Interviewer: A tryptophan on a loop near the N terminus marks this site on a tail protein from a Patescibacteria bacterium.

The target sequence is: MDPVTSFGWNPVNVTATGTIARTGPCIMHSVVFNGVTTVGDVLIYDGVDATGTLIATLNLRSAVSVSVQPITFLYDCKMTTGIFVTFTAFAGNLTVMWG

The starting design, a minibinder of 94 residues, is: DELFFEALQAFNRFMELVLEKKSAKEIRKAFRNFNRAFRRFRRLSKREQRRLLRRMKRSIRKRPELEKILKENPEAKKAMKEVRAAIAEAEKAQ

Computed backbone of the complex, before any changes:
């Protein structure tokens, strides 16, 4: 998997829980973890709030051989309403790539 | 609608390959996939048609470096010319 870039996609940096990364239909290409301050869950919904459809729960609680390098999750999935991101105990920095 | 997302994804993939300066073979394949999906444009609702055209035009406009890349890549230039023509034709029917 190539490093995530903004070529043809729109990056949104997410550093707080309850972030609307995109309002409206799109393709969620990927999610990149840039850094982790506190280990926890990141929840991604198709929607603009937590009543949307849960698409992913990203758990970086104890990744073996944790690296300081970015970690990319490829999705290429349809988001009919938007992209909404929440944190459960997680604190850190991620980028959502959408198009 | 599934047709909307198919066209959007095919367009996004085509743009990605052009901007990353991928091979002519990969660009031609992505271009054909876009054409296949975009042939069904008229089956989209009017709202979806407007949304798709706006998204494609904005994507091209946001990349000022695109013209330099196209000058250096004849295959991408040919394909992009046809993509722009398809967008223009679709807009005239709006």
């Amino acid at each position: 998997m190539d490093p995530v870039t903004s070529f043809g996609w729109n990056p949104v940096n997410v550093t707080a829980t309850g972030t609307i990364a995109r309002t409206g239909p799109c393709i969620m290409h990927s999610v990149v973890f840039n850094g982790v301050t506190t280990v926890g869950d990141v929840l991604i919904y198709d929607g603009v709030d937590a009543t949307g459809t849960l698409i992913a729960t990203l758990n970086l609680r104890s990744a073996v051989s944790v690296s300081v390098q970015p970690i990319t999750f490829l999705y290429d999935c349809k988001m009919t309403t938007g992209i909404f991101v929440t944190f459960t105990a997680f604190a850190g920095n991620l980028t959502v790539m959408w198009g | 609608d599934e047709l909307f997302f198919e066209a959007l994804q095919a367009f996004n993939r085509f743009m990605e390959l052009v901007l990353e300066k991928k091979s002519a073979k990969e660009i031609r394949k992505a271009f054909r996939n876009f054409n296949r999906a975009f042939r069904r444009f008229r089956r989209l609702s009017k709202r979806e048609q407007r949304r798709l055209l706006r998204r494609m035009k904005r994507s091209i406009r946001k990349r000022p470096e695109l013209e330099k890349i196209l000058k250096e890549n004849p295959e991408a230039k040919k394909a992009m010319k046809e993509v722009r023509a398809a967008i223009a034709e679709a807009e005239k029917a709006q």

How do the two meet?

Designer: The binder's first helix runs from target P25, I27 and K78 to the loop carrying that tryptophan, W9. Its third helix and the following loop also reach the target. All structures and outcomes here are computed, and no experiment supports what they suggest about binding. Each trial makes one swap in the parent, the best binder so far, and the swap is kept only if it comes out ahead.

Interviewer: What does R55V do in the third helix?

Designer: R55 hydrogen-bonds to the backbone of target P25, though it lies near the like charge of target R22. Valine brings a large predicted loss. The binder has no reliable placement, which suggests that arginine's reach and hydrogen bonding outweigh any repulsion.

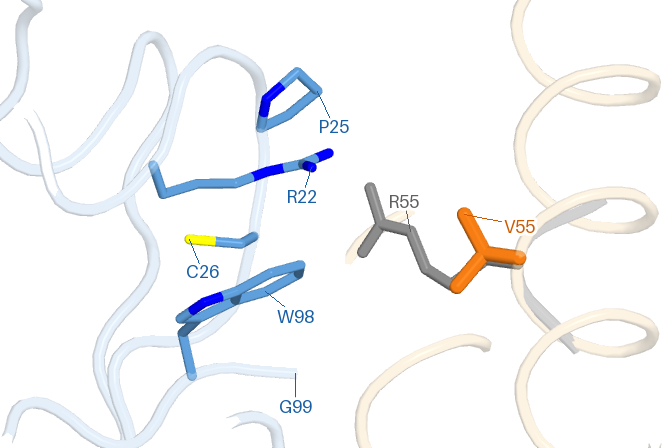
R55V overlaid on the parent's pose, with the old side chain gray, the new one orange and target R22, P25 and W98 blue. Throughout, dashed lines are the polar contacts of just the one model drawn; the description keeps to bonds found in a majority of the models.

Interviewer: And K62T, further along that helix?

Designer: K62 donates a hydrogen bond to target N10. The variant comes out far behind in the prediction, with no convincing docked arrangement. Threonine is short, uncharged and branched near the backbone, so it may unsettle the helix or remove a useful positive charge.

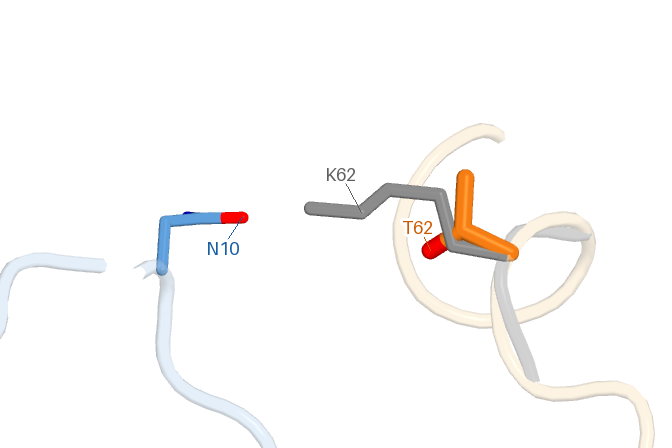
K62T overlaid on the parent's pose beside target N10.

Interviewer: How does Q9M fare in the first helix?

Designer: Q9 rests against target I27. Methionine gives a predicted gain and joins the parent. It touches target W9 and D76 as well as I27, while binder R63 adds a hydrogen bond to the backbone of target G8. A nonpolar side chain probably suits the greasy isoleucine better than an amide does.

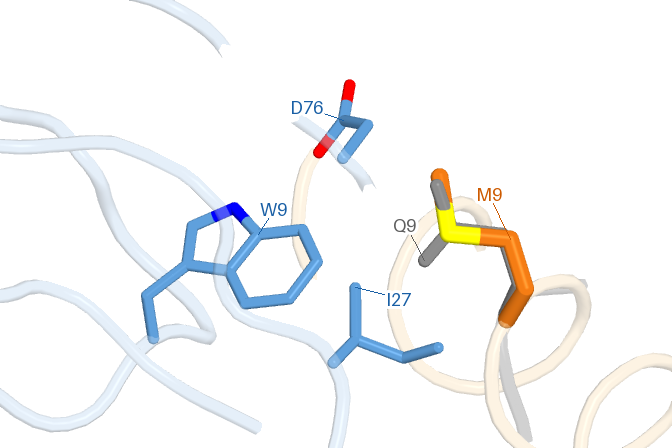
Q9M with target W9, I27 and D76.

Interviewer: What about L19F?

Designer: L19 leans on target F7, in the N-terminal loop. The swap is predicted to be advantageous and is carried forward. Phenylalanine covers both F7 and G8 of the target, although binder E20 loses its contact with that loop. The broad ring plausibly fits well against another aromatic ring and the open backbone of a glycine.

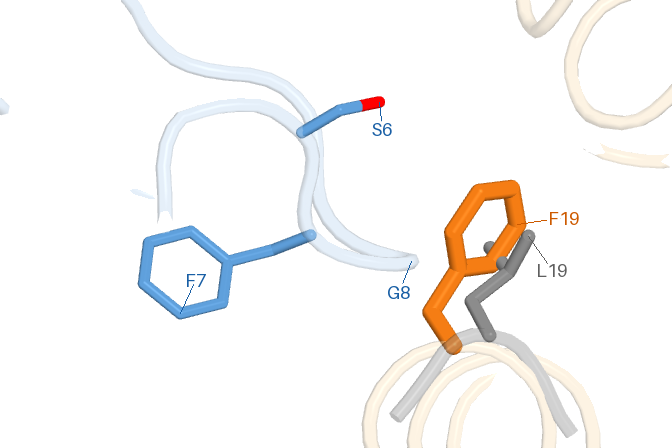
L19F beside target S6, F7 and G8.

Interviewer: What happens with L8I?

Designer: In this parent, L8 nestles against C26, I27 and G99 on the target's strands. Isoleucine is predicted to be very damaging, leaving the binder's position uncertain. The two residues have the same size, so the likely trouble is shape: isoleucine branches closer to the backbone and is less comfortable in a helix.

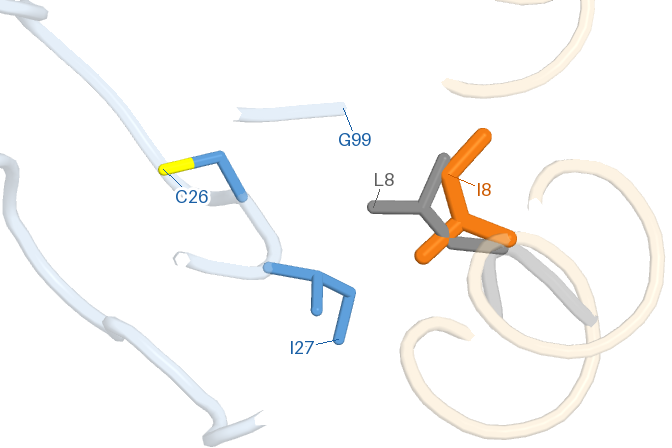
L8I superimposed on the parent's pose, with target C26, I27 and G99.

Interviewer: Where does E16I land?

Designer: E16, on the first helix, lies against target W9 and hydrogen-bonds to both it and target H29. The variant lands far behind in the prediction. No dependable complex emerges, perhaps because isoleucine's side chain cannot accept hydrogen bonds from those rings.

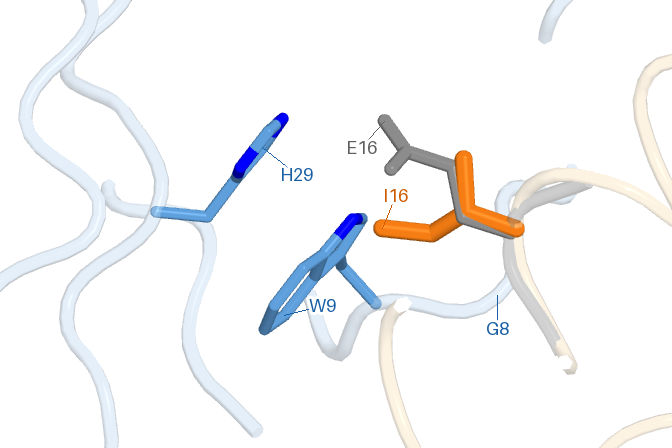
E16I placed on the parent's pose near target G8, W9 and H29.

Interviewer: And M9L?

Designer: M9 contacts target I27 and D76 in the current parent. Leucine is predicted to be tolerated, with no real gain, so methionine stays. Leucine keeps both contacts, while binder F5 picks up target I27 and binder R55 leaves target W98. Either nonpolar side chain seems able to cover this patch.

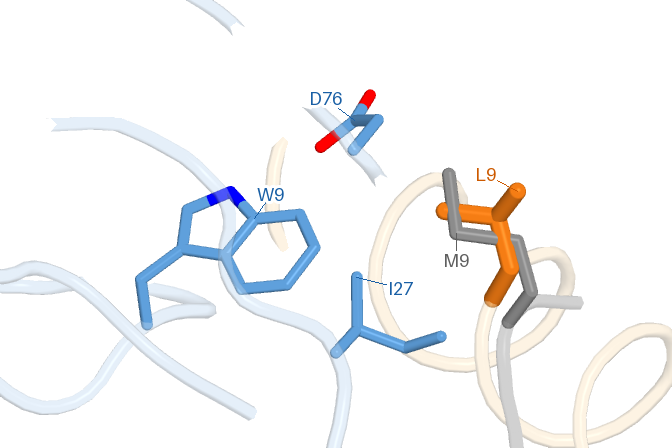
M9L with target W9, I27 and D76.

Interviewer: What comes of F19Q?

Designer: F19 lies across target F7 and G8. The result is a large predicted loss. Glutamine only grazes target F7, and although new contacts form elsewhere, binder L8 and M9 lose some of theirs. A polar amide apparently cannot replace the ring's nonpolar face, and the interface shifts.

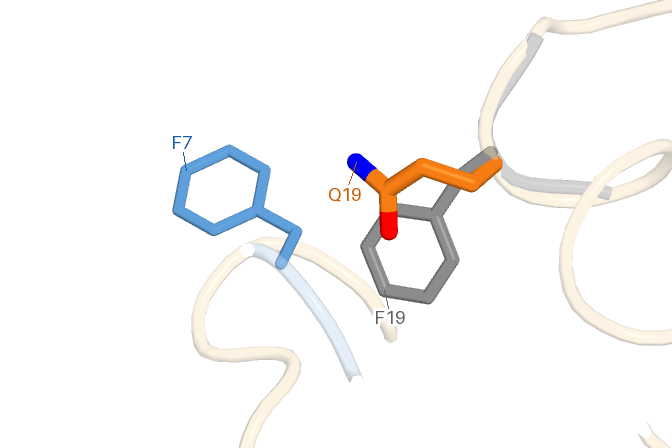
F19Q near target F7, with the parent overlaid on the variant's pose.

Interviewer: How about N12I, midway along the first helix?

Designer: N12 touches target W9 and the final target residue, G99. Isoleucine comes out far behind in the prediction, and the binder finds no clear seat. A small polar residue may fit this junction of loop and strand better than a branched hydrophobe, though one swap cannot separate shape from polarity.

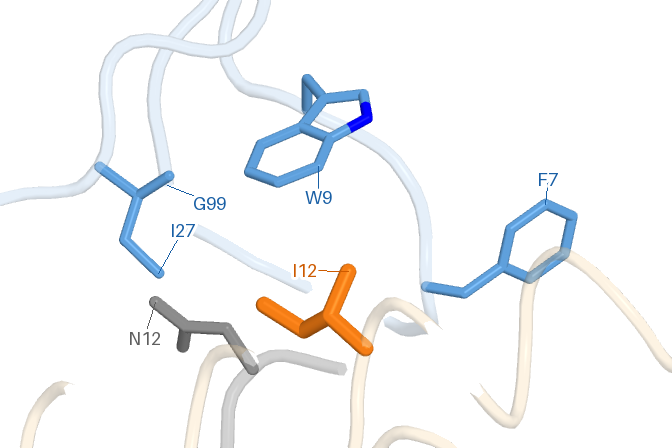
N12I among target F7, W9, I27 and G99.

Interviewer: What does L8H do?

Designer: It replaces the leucine lying against target C26, I27 and G99. The predicted loss is large, and the docking becomes unreliable. Histidine's flat, polar ring is probably a poor match for a surface that leucine covers with methyl groups.

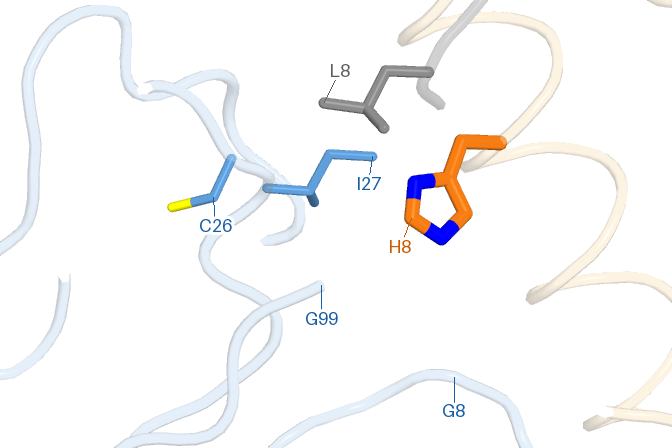
L8H with target G8, C26, I27 and G99.

Interviewer: E16K reverses a charge. What follows?

Designer: The parent's glutamate hydrogen-bonds to target W9 and H29. Lysine is predicted to be severely damaging. It rests on target F7 instead, as does binder M15, while binder L8, M9 and N12 give up some packing. Lysine's side chain donates hydrogen bonds, whereas the target tryptophan's ring NH presumably needs an acceptor.

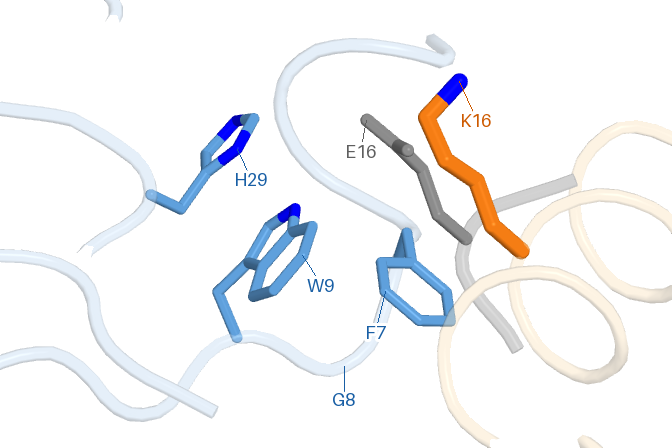
E16K beside target F7, G8, W9 and H29.

Interviewer: And F5I, near the binder's N terminus?

Designer: F5 spreads over target P25, C26, K78, M79 and T80. With isoleucine, the design falls far behind in the prediction and has no trustworthy bound position. The smaller, branched side chain likely cannot bridge these two stretches of the target as the ring does.

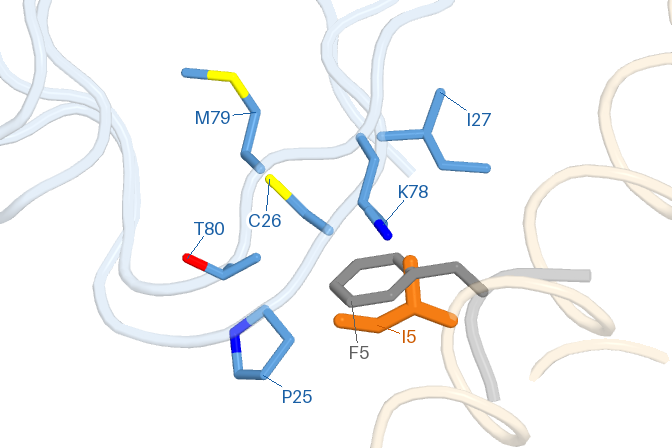
F5I with target P25, C26, K78, M79 and T80.

Interviewer: How does R55S turn out?

Designer: R55, still near target R22, now lies against target W98 and hydrogen-bonds to the backbones of target P25 and G99. Serine causes a large predicted loss, with no settled placement. Since valine fares similarly, the position seems to need arginine's length and bonding head group, which a short residue lacks whether polar or not.

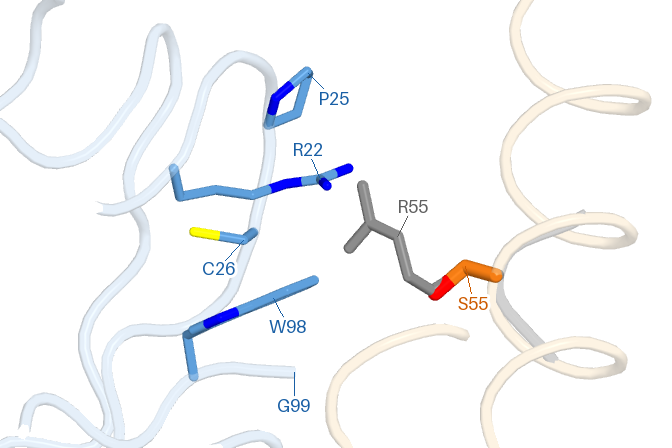
R55S overlaid on the parent's pose, with target R22, P25, W98 and G99.

Interviewer: What about F5L?

Designer: The parent's ring spans the patch from target P25 and C26 across to K78, M79 and T80. Leucine is predicted to be very damaging. It retains most of those contacts but misses target M79. Despite some new packing elsewhere, binder L8 slips off target C26 and G99. Together with F5I, this suggests that the ring's breadth matters beyond simple hydrophobicity.

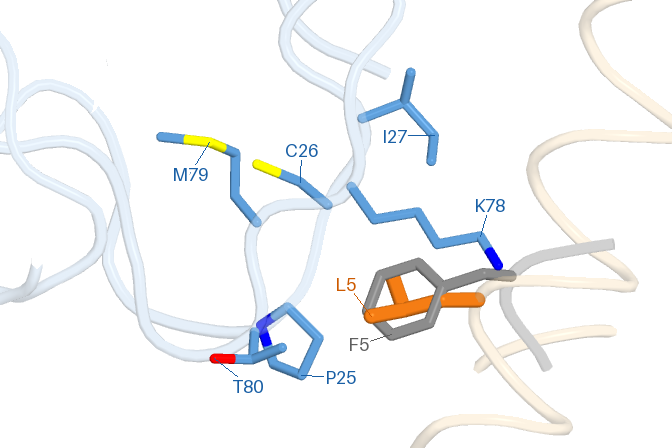
F5L among target P25, C26, K78, M79 and T80.

Interviewer: R63I sits in the binder loop after the third helix. What is its effect?

Designer: R63 hydrogen-bonds to the backbone of target F7, G8 and W9, and also to target N10. The swap comes out far behind in the prediction. Isoleucine merely brushes target F7, and binder N12 loses target G99. Arginine probably secures the target loop by donating hydrogen bonds to its exposed carbonyls, which a hydrocarbon cannot do.

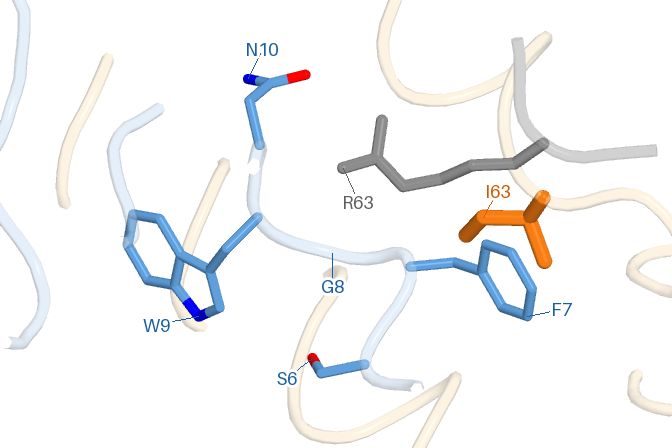
R63I along target S6, F7, G8, W9 and N10.

Interviewer: And next door, K62R?

Designer: K62 has its hydrogen bond to target N10. Arginine comes out about level in the prediction, so the parent keeps lysine. The new side chain makes no lasting contact with the target. That bond therefore looks dispensable, and the loss with threonine more likely reflects charge, length or helix preference.

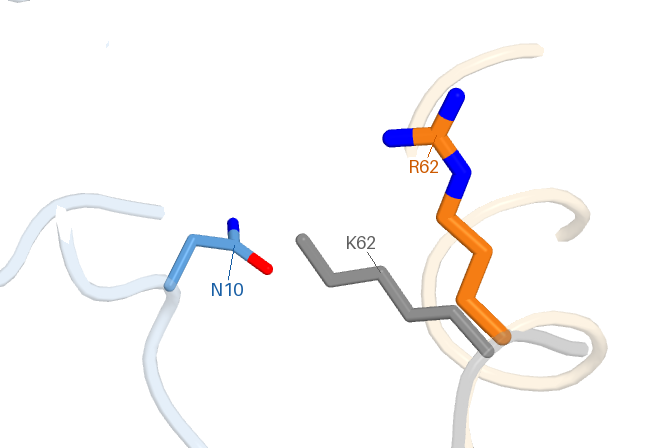
K62R beside target N10.

Interviewer: What happens with L8M?

Designer: L8 still sits against target C26, I27 and G99. Methionine brings a large predicted loss, and the complex is poorly defined. It is nonpolar and suits helices, so with isoleucine and histidine also behind, leucine's particular forked shape appears to be what fits.

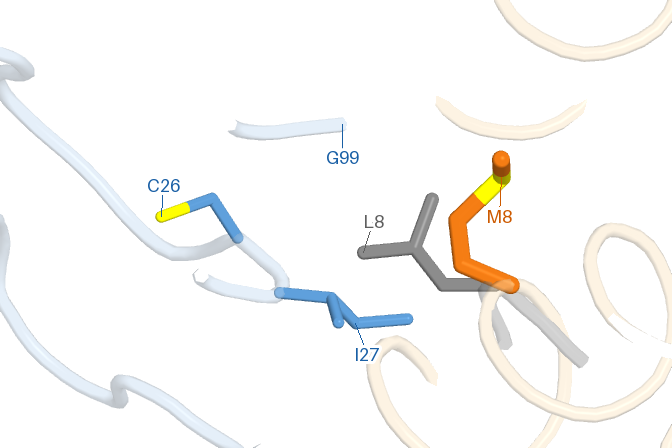
L8M with target C26, I27 and G99.

Interviewer: How does E20R fare?

Designer: E20, late in the first helix, has no consistent target contact in this parent. Arginine comes out ahead in the prediction and is kept. It reaches target F7, which binder F19 also touches. Its long chain and positive head group may suit an aromatic ring better than a carboxylate does, possibly through a cation–π interaction.

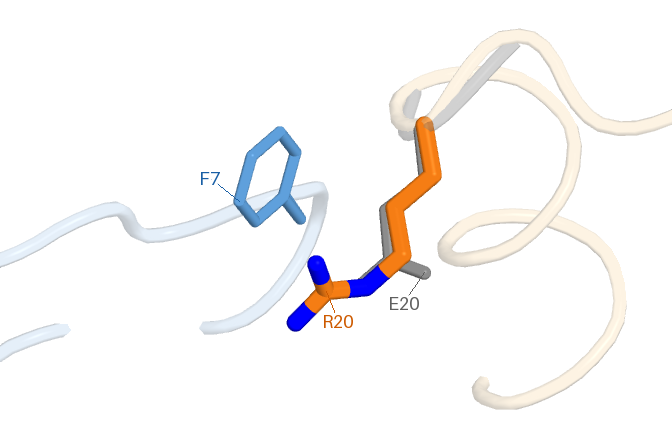
E20R beside target F7.

Interviewer: And E16N?

Designer: E16 lies against target W9 and hydrogen-bonds to it. Asparagine is predicted to be strongly damaging, and it only skims target F7 and W9. It can accept a hydrogen bond but is shorter and neutral, so glutamate's reach, its charge or both probably matter.

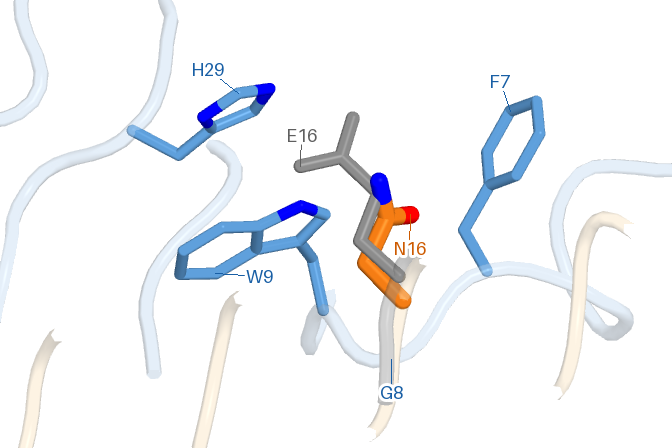
E16N with target F7, G8, W9 and H29.

Interviewer: Which design is best overall?

Designer: The one carrying Q9M, L19F and E20R. It comes out far ahead of the start in the prediction, with a confidently modelled interface.

Its sequence is: DELFFEALMAFNRFMELVFRKKSAKEIRKAFRNFNRAFRRFRRLSKREQRRLLRRMKRSIRKRPELEKILKENPEAKKAMKEVRAAIAEAEKAQ

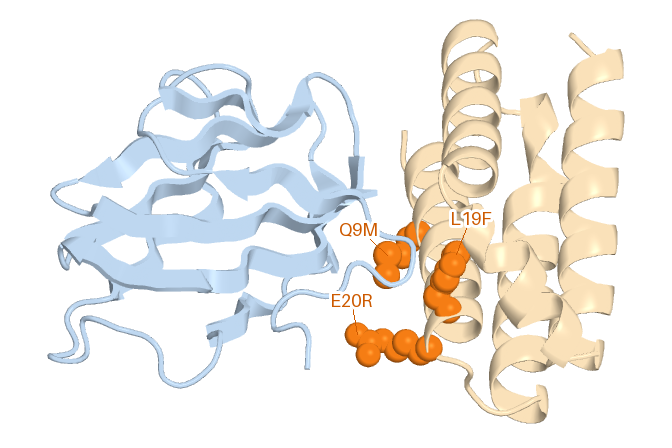
The final complex, with the target pale blue, the binder pale orange and the side chains from Q9M, L19F and E20R as orange spheres.

Interviewer: So what does this target want from a binder?

Designer: The predictions favor a helix with closely fitted nonpolar residues: the ring of F5 across target P25 and M79, leucine specifically at position 8, and methionine or leucine at 9 against target I27. Further along, they favor the small, polar N12 and the hydrogen-bond acceptor E16 beside target W9, then aromatic F19 and long, positive R20 against target F7.

They also favor arginines at binder positions 55 and 63 to reach the target's backbone, while 62 takes lysine or arginine. The changes to avoid are shortening those basic residues, removing the rings at 5 or 19, reshaping L8, putting a branched hydrophobe at 12, and giving up the glutamate at 16.